The target is a bacterial chemotaxis phosphatase CheX-like domain-containing protein.

Target sequence: MDENLRLVILETFSEVFETMFFVFLEPLEEAPGKEEVIGGRFIEAKISYSGGFNGSFLFYFPWELGKNITINFLGVDEDTVVDRQIIDTAAETANMAIGSLLGKLDPGGTASLAIPQTRVLDDFSPEALMGAAGLCMFSTEFGIFWIVGTHA

Starting nanobody (both chains numbered sequentially): QVQLVESVGGLVQPGDSLRLSCAASGPGVNNYPMAWFRQVPGKEREFVSHILFLGYTRYADSVEGRFTISRDSAKRTVYLQMNTLAPEDTAAYYCAASKFGPPRYADPGQYDSWGQGTLVTVSS

The two are predicted to dock like this:
């Protein structure tokens, strides 16, 4: 991933998570060890844009991250939050994050942002993302947030 | 450019209901977070409600339980259903949109497109 793009992603996504969800994102500069890569239930959110610029991003939320940003965003209790809310929050997060990113990368507004697509991955190993071009990782108190993206 | 046009407001009695609509046009507008703000003369614009592209909503405490924001993407229209209106709800109501995601959703500065406003008067 281009270093300038990585820095803009860091700035943009940290603002979204801190402001909307009170969650701190710490960028991971180096690949985590296999012991630190924890598999399990994830939400995959895919979003793309096309036009004056073209891009595609995949967001991988550990379920615990998705749950906790939902609790903070909706103001609900952990024992009342439902899966649909968690899945929808991940989609909204992807839309806000990429919309904010395009605000910095495409100030002329020449690209059109597609509707995010989500799916639940019940038994996902993020180890599969290691070595992917465009990988960006953030440590959170609720697990590693994995992002694979391109921008042209 | 995104353009926003509010429906005509009105004069109503306390306890009445009124529905406002905001017609949106422009490229990509269905993906934009949309909001309603209101303004009493001499005061700053006050957040009323927002709706994100998948329909997640948030309300100011003063209207929660009485007002409902909704979105019809096929019609490119956002609605504000206002129930149990009271004199303190009298204001100019503005539709707003943000192309870039407004993390500080209650801050008017986060929105880059605005309607011209429509007056709602609740008699005292």
């Amino acid at each position: 991933m281009d270093e300038n793009l990585r820095l803009v992603i860091l700035e943009t996504f940290s603002e979204v998570f801190e402001t909307m969800f009170f969650v701190f994102l710490e960028p991971l500069e180096e690949a985590p060890g296999k012991e630190e890569v924890i598999g399990g239930r994830f939400i995959e959110a895919k979003i793309s844009y096309s036009g004056g610029f073209n891009g595609s991003f995949l967001f991988y939320f550990p379920w615990e991250l998705g749950k906790n940003i939902t609790i903070n965003f909706l103001g609900v209790d952990e024992d009342t939050v439902v899966d649909r809310q968690i899945i929808d929050t991940a989609a909204e997060t992807a839309n806000m994050a990429i919309g904010s990113l395009l605000g910095k990368l495409d100030p002329g507004g020449t690209a059109s942002l597609a509707i995010p697509q989500t799916r639940v991955l019940d038994d996902f190993s993020p180890e599969a993302l290691m070595g992917a071009a465009g990988l960006c990782m953030f440590s959170t108190e609720f697990g590693i947030f994995w992002i694979v993206g391109t921008h042209a | 450019q995104v353009q926003l046009v509010e429906s005509v407001g009105g004069l109503v009695q306390p306890g009445d209901s009124l529905r406002l609509s905001c017609a949106a046009s422009g490229p990509g507008v269905n993906n934009y977070p949309m909001a309603w703000f209101r303004q009493v003369p001499g005061k700053e614009r006050e957040f009323v409600s927002h709706i994100l592209f998948l329909g997640y909503t948030r309300y100011a405490d003063s209207v929660e339980g009485r007002f409902t924001i909704s979105r019809d993407s096929a019609k490119r229209t956002v609605y504000l259903q206002m129930n149990t209106l009271a004199p303190e709800d009298t204001a100019a109501y503005y539709c707003a949109a943000s192309k870039f995601g407004p993390p500080r959703y209650a801050d008017p500065g986060q929105y880059d497109s605005w309607g011209q406003g429509t007056l709602v008067t609740v008699s005292s």

All structures and outcomes here are computed predictions, and none was measured in a lab.

## Round 1: F100L

F100L in CDR3 was expected to leave affinity about the same, so the starting design remained the current lead. Leucine kept phenylalanine's backbone hydrogen bonds to target S100 and its contact with G103, while losing target G99 and L102. In this setting, the ring appeared dispensable.

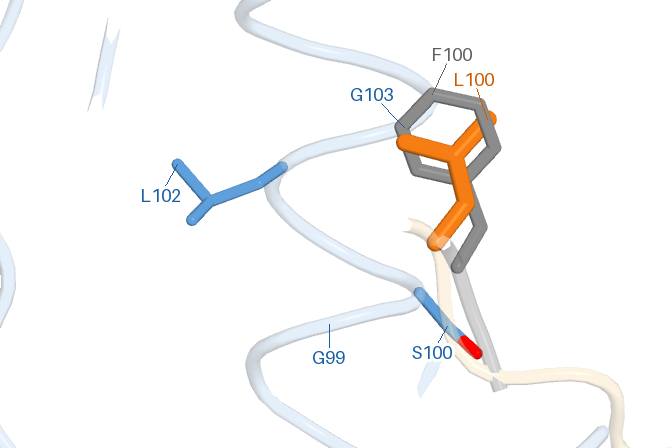
F100L near target G99, S100, L102 and G103, with the old side chain gray, the new one orange and the target blue. These views use one predicted model apiece and draw its polar contacts as dashes; the text follows the consensus of the predictions, so the two can differ.

## Round 2: Y105I

Y105I was computed to be neutral and was not kept. Tyrosine and isoleucine both only grazed target M20, so this CDR3 position probably had little to gain or lose from the swap.

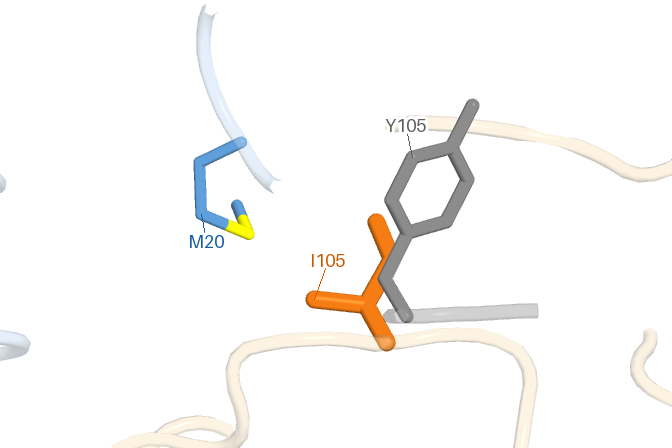
Y105I beside target M20.

## Round 3: G28N + Y105L

G28N + Y105L was expected to enhance affinity and became the current lead. In CDR1, glycine had made no stable contact, whereas asparagine hydrogen-bonded to the backbone of target A111 and L113. An amide suits a strand's exposed backbone groups. Binder N31 added a hydrogen bond to target N95 and contact with L113, and binder P33 met target M96, although binder F100 lost target L102 and G103.

L105 merely brushed target M96. G28N looks the likelier contributor, but it was never tested alone.

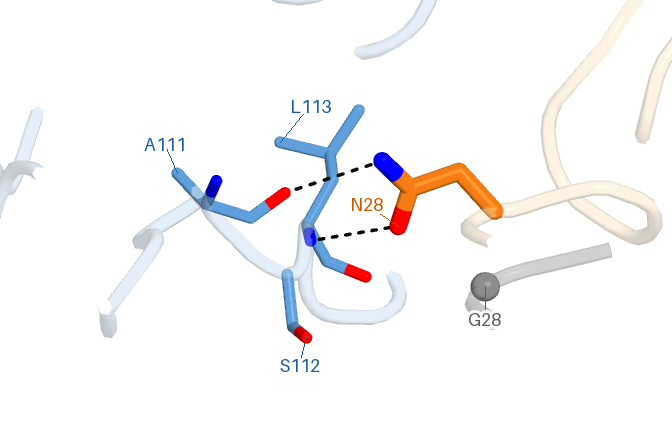
G28N with target A111, S112 and L113.

## Round 4: F100N

F100N was computed to be unfavorable and was dropped. Phenylalanine had rested against target M96, G99 and S100, with a backbone hydrogen bond to S100. Asparagine kept only a faint contact with target G103, suggesting that a small polar side chain covers this helix surface poorly.

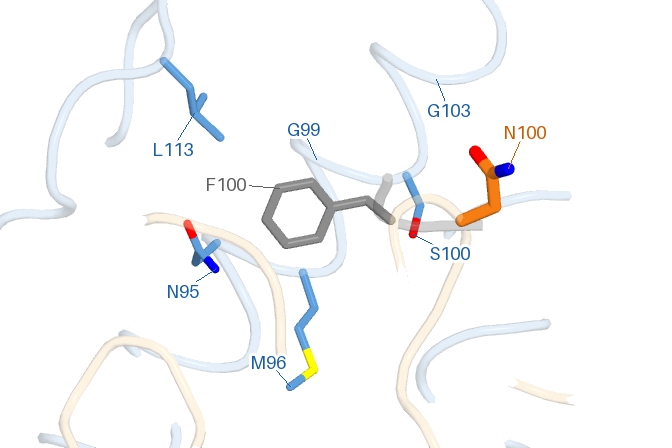
F100N among target N95, M96, G99, S100 and G103.

## Round 5: L52R

L52R in CDR2 was expected to hurt, so leucine stayed. Arginine touched the same target residues, F73 and E92, without forming a salt bridge to the glutamate. Binder P33 lost target M96, and binder Y56 lost target E92 while switching its hydrogen bond from Q85 to D88. A long, charged side chain may fit badly where leucine supplied compact nonpolar packing.

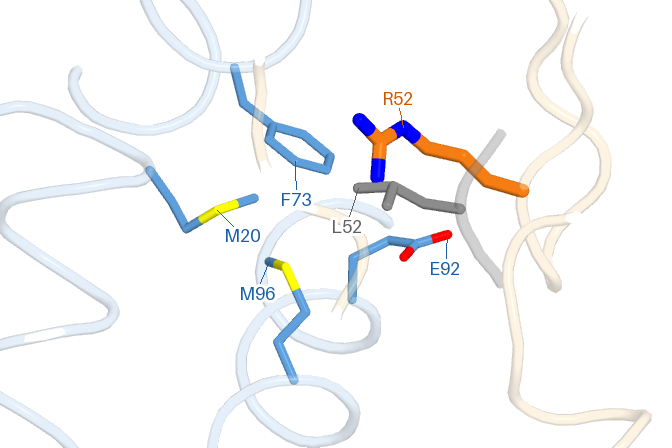
L52R near target M20, F73, E92 and M96.

## Round 6: T57A

T57A was computed to be favorable and joined the current lead. Neither residue at this CDR2 position contacted the target consistently, and the only difference elsewhere was that binder P103 lost target V16. The contacts do not explain the gain.

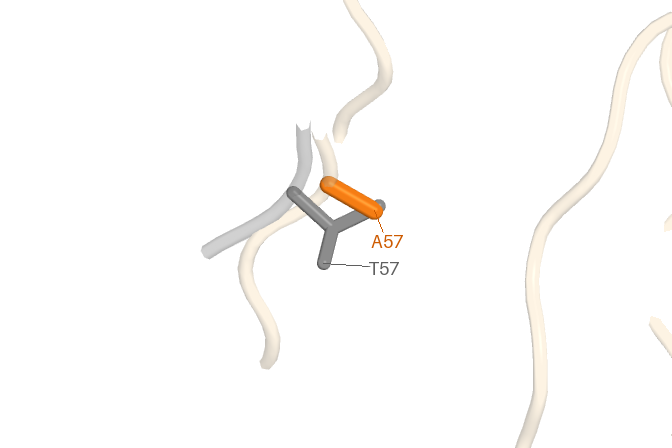
T57A, with no target residue close enough to draw.

## Round 7: N31D + R58G

N31D + R58G was expected to reduce affinity sharply and was discarded. The variant could not be placed reliably on the target. In the current lead, binder N31 hydrogen-bonded to target N95 and the A114 backbone, while binder R58 in CDR2 lay against target F73 and bonded to its backbone. Aspartate lacks asparagine's side-chain donor, and glycine has no side chain to reach F73, so either change could be responsible.

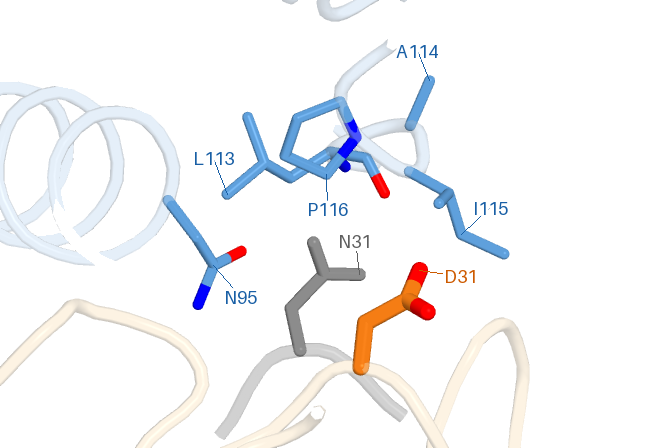
N31D near target N95, L113, A114, I115 and P116.

## Round 8: F53S

F53S was computed to be strongly unfavorable, and the current lead stood. This CDR2 ring had packed against target A91, E92, N95, I115 and P116, spanning a helix and a loop. Serine kept the backbone hydrogen bond to target E92 and added bonds to E92 and N95, but lost the packing. Extra hydrogen bonds apparently could not replace a broad hydrophobic contact.

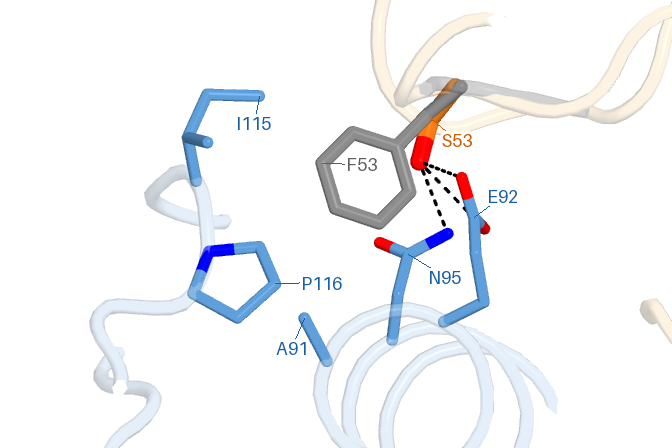
F53S with target A91, E92, N95, I115 and P116.

## Round 9: R58K + P102D

R58K + P102D was expected to help, and both changes were carried forward. Lysine preserved arginine's packing and backbone-directed hydrogen bond at target F73. In CDR3, proline had only skimmed target E15 and T19, and aspartate now sat near E15, a normally repulsive pairing. Binder Y56 traded its hydrogen bond with the target Q85 backbone for one with D88. These contacts offer no clear reason for the gain, and neither change can be credited alone.

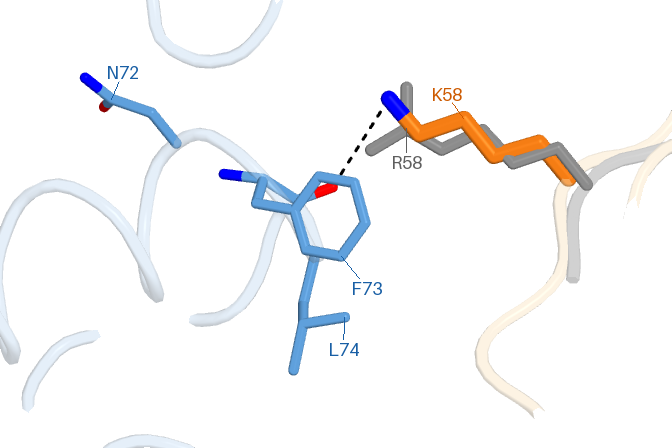
R58K beside target N72, F73 and L74.

## Round 10: F53Y + G101S

F53Y + G101S was expected to reduce affinity and was set aside. Tyrosine retained phenylalanine's contacts, while serine in CDR3 lost glycine's slight touch on target S100. Binder Y56 shifted its hydrogen bonding from target D88 to Q85 and T89. The added hydroxyl at 53 found no partner, which may carry a cost, but the serine could equally be responsible.

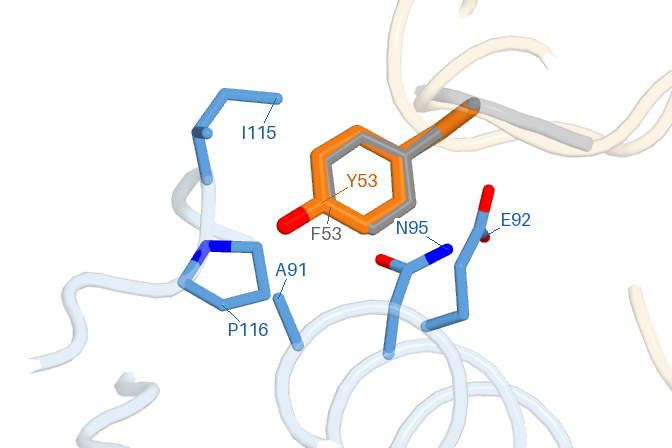
F53Y with target A91, E92, N95, I115 and P116.

## Round 11: F100L

F100L, now made on the round 9 design, was computed to be unfavorable and was not adopted. Phenylalanine had lightly touched target G99, S100 and G103, whereas leucine packed against G99 alone. Binder Y56 and K58 also lost packing with target E92 and F73, respectively. The same change was neutral in round 1, so its effect seems to depend on the surrounding sequence.

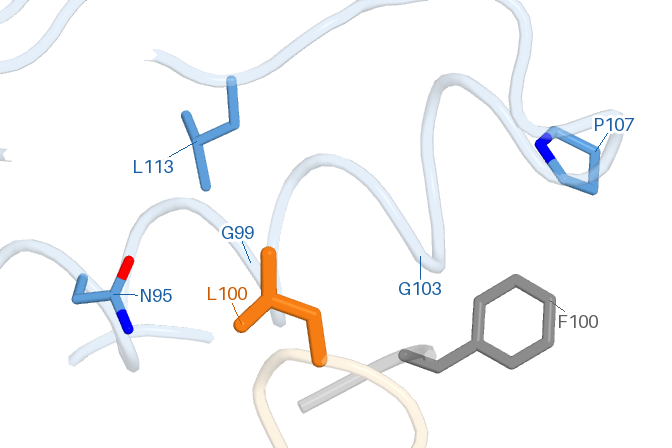
F100L near target N95, G99, G103, P107 and L113.

## Round 12: N31E + F100M

N31E + F100M was expected to hurt badly, leaving the current lead in place. Glutamate touched target I115 but lost asparagine's hydrogen bonds to N95 and A114 and its packing on L113. Binder N28 also lost its bond to target A111, and binder F53 lost target I115. Methionine made the same light contacts as phenylalanine. That points toward the disrupted CDR1 network, though the changes were not separated.

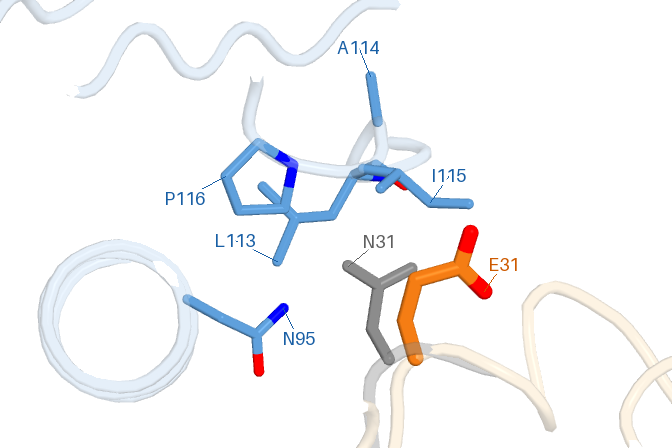
N31E near target N95, L113, A114, I115 and P116.

## Round 13: G101M

G101M was expected to enhance affinity and became the current lead. Where glycine had just grazed target S100, methionine packed against N95, M96 and G99. Target M96 also gained contact with binder P33 while losing binder P103. A flexible hydrophobic side chain plausibly fills the space over this helix, where target G99 leaves room by having no side chain.

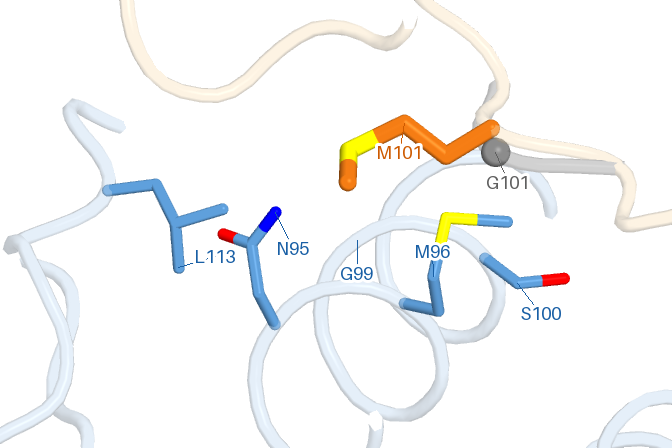
G101M against target N95, M96, G99, S100 and L113.

## Round 14: F53E + Y56S

F53E + Y56S was computed to be highly unfavorable and was rejected. No trustworthy binding arrangement emerged. Besides removing the F53 ring, it took away a CDR2 tyrosine that had covered target F73, L74, D88 and E92 and hydrogen-bonded to D88. Glutamate at 53 might also be repelled by target E92. Round 8 suggests that losing F53 could be enough, so the cost of Y56S is unknown.

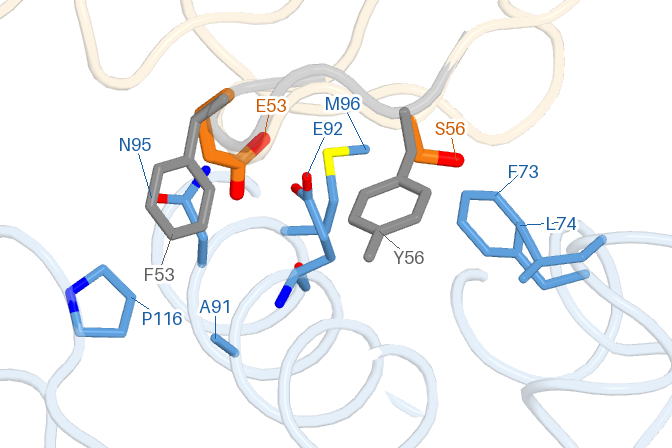
F53E + Y56S laid onto the earlier design's pose, near target F73, L74, A91, E92, N95 and P116.

## Round 15: M101G + D107N

M101G + D107N was expected to reduce affinity substantially, so neither change was kept. Glycine made a backbone hydrogen bond to target S100 but gave up methionine's packing on N95, M96 and G99, which binder F100 took over. Binder P33 lost target M96, and binder K58 lost its packing on target F73. Undoing round 13 probably explains part of the drop. Neither residue at CDR3 position 107 held a target contact, but an indirect cost is possible.

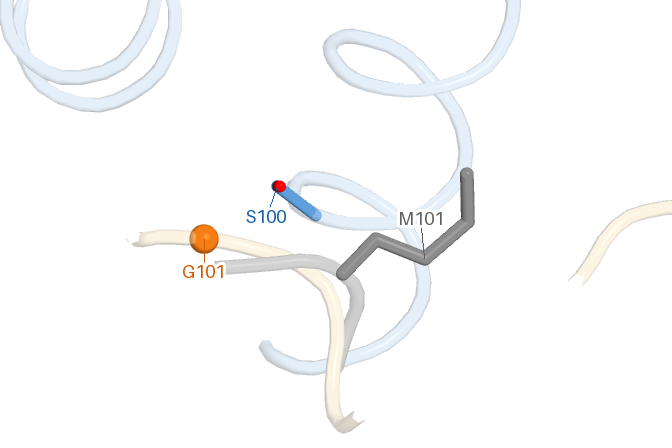
M101G near target S100, with the old binder laid onto the new pose.

## Round 16: F100Y

F100Y was computed to make little difference, and phenylalanine stayed. Both rings packed against target G103 and P107, suggesting room for a hydroxyl but no benefit from it. Hydrogen bonds shifted in CDR2, with binder G55 gaining target E92 and binder Y56 moving from target D88 to Q85 and T89.

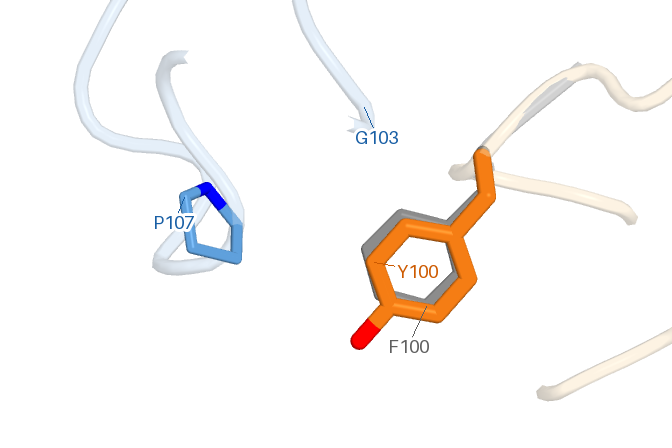
F100Y beside target G103 and P107.

## Round 17: L52H

L52H was computed to be very unfavorable and was dropped. Histidine kept leucine's contacts with target F73 and E92 and added M96, so lost contacts do not explain the result. Together with L52R, it suggests that this partly hydrophobic site tolerates polar side chains poorly.

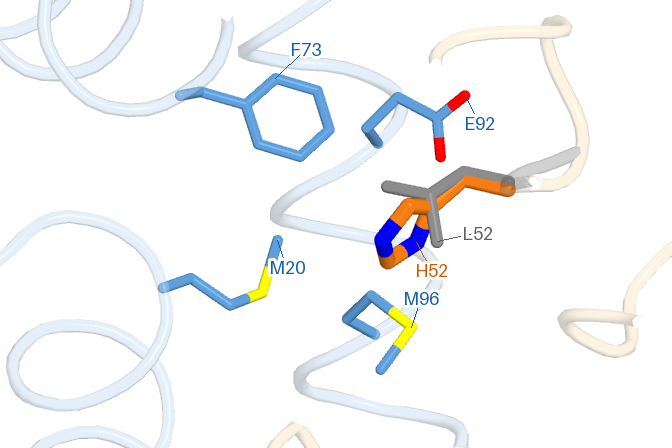
L52H near target M20, F73, E92 and M96.

## What the predictions favor

The best design came from round 13 and carried G28N + T57A + R58K + G101M + P102D + Y105L. It was expected to bind far better than the starting nanobody, with a confidently modelled interface.

Final sequence: QVQLVESVGGLVQPGDSLRLSCAASGPNVNNYPMAWFRQVPGKEREFVSHILFLGYAKYADSVEGRFTISRDSAKRTVYLQMNTLAPEDTAAYYCAASKFMDPRLADPGQYDSWGQGTLVTVSS

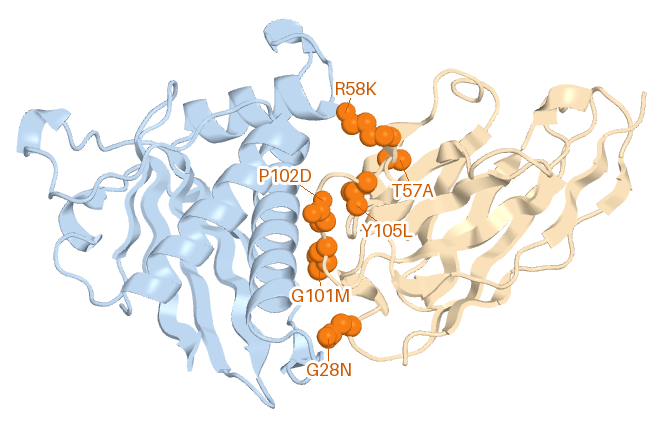
The final complex, with the target pale blue, the binder pale orange and side chains that differ from the start as orange spheres.

The predictions favor hydrophobic coverage of the target's helices, flanked by hydrogen bonds. In CDR2, that means phenylalanine at 53 against target A91, E92, N95, I115 and P116, and leucine at 52 against target F73 and E92. Binder Y56 extends the patch toward target L74 and D88, while lysine or arginine at 58 reaches the target F73 backbone.

In CDR1, the favored pattern is neutral amides at 28 and 31, bonding to target N95 and the backbone of A111, L113 and A114, though neither position was varied alone. In CDR3, it is methionine at 101 over target N95, M96 and G99, with phenylalanine or tyrosine at 100. Alanine at 57 was also favored, for unclear reasons.

The changes to avoid are arginine or histidine at 52, serine at 53, and asparagine or, in the later context, leucine at 100. Acidic residues at 31 or 53 are suspect too, although they were tried only alongside other changes.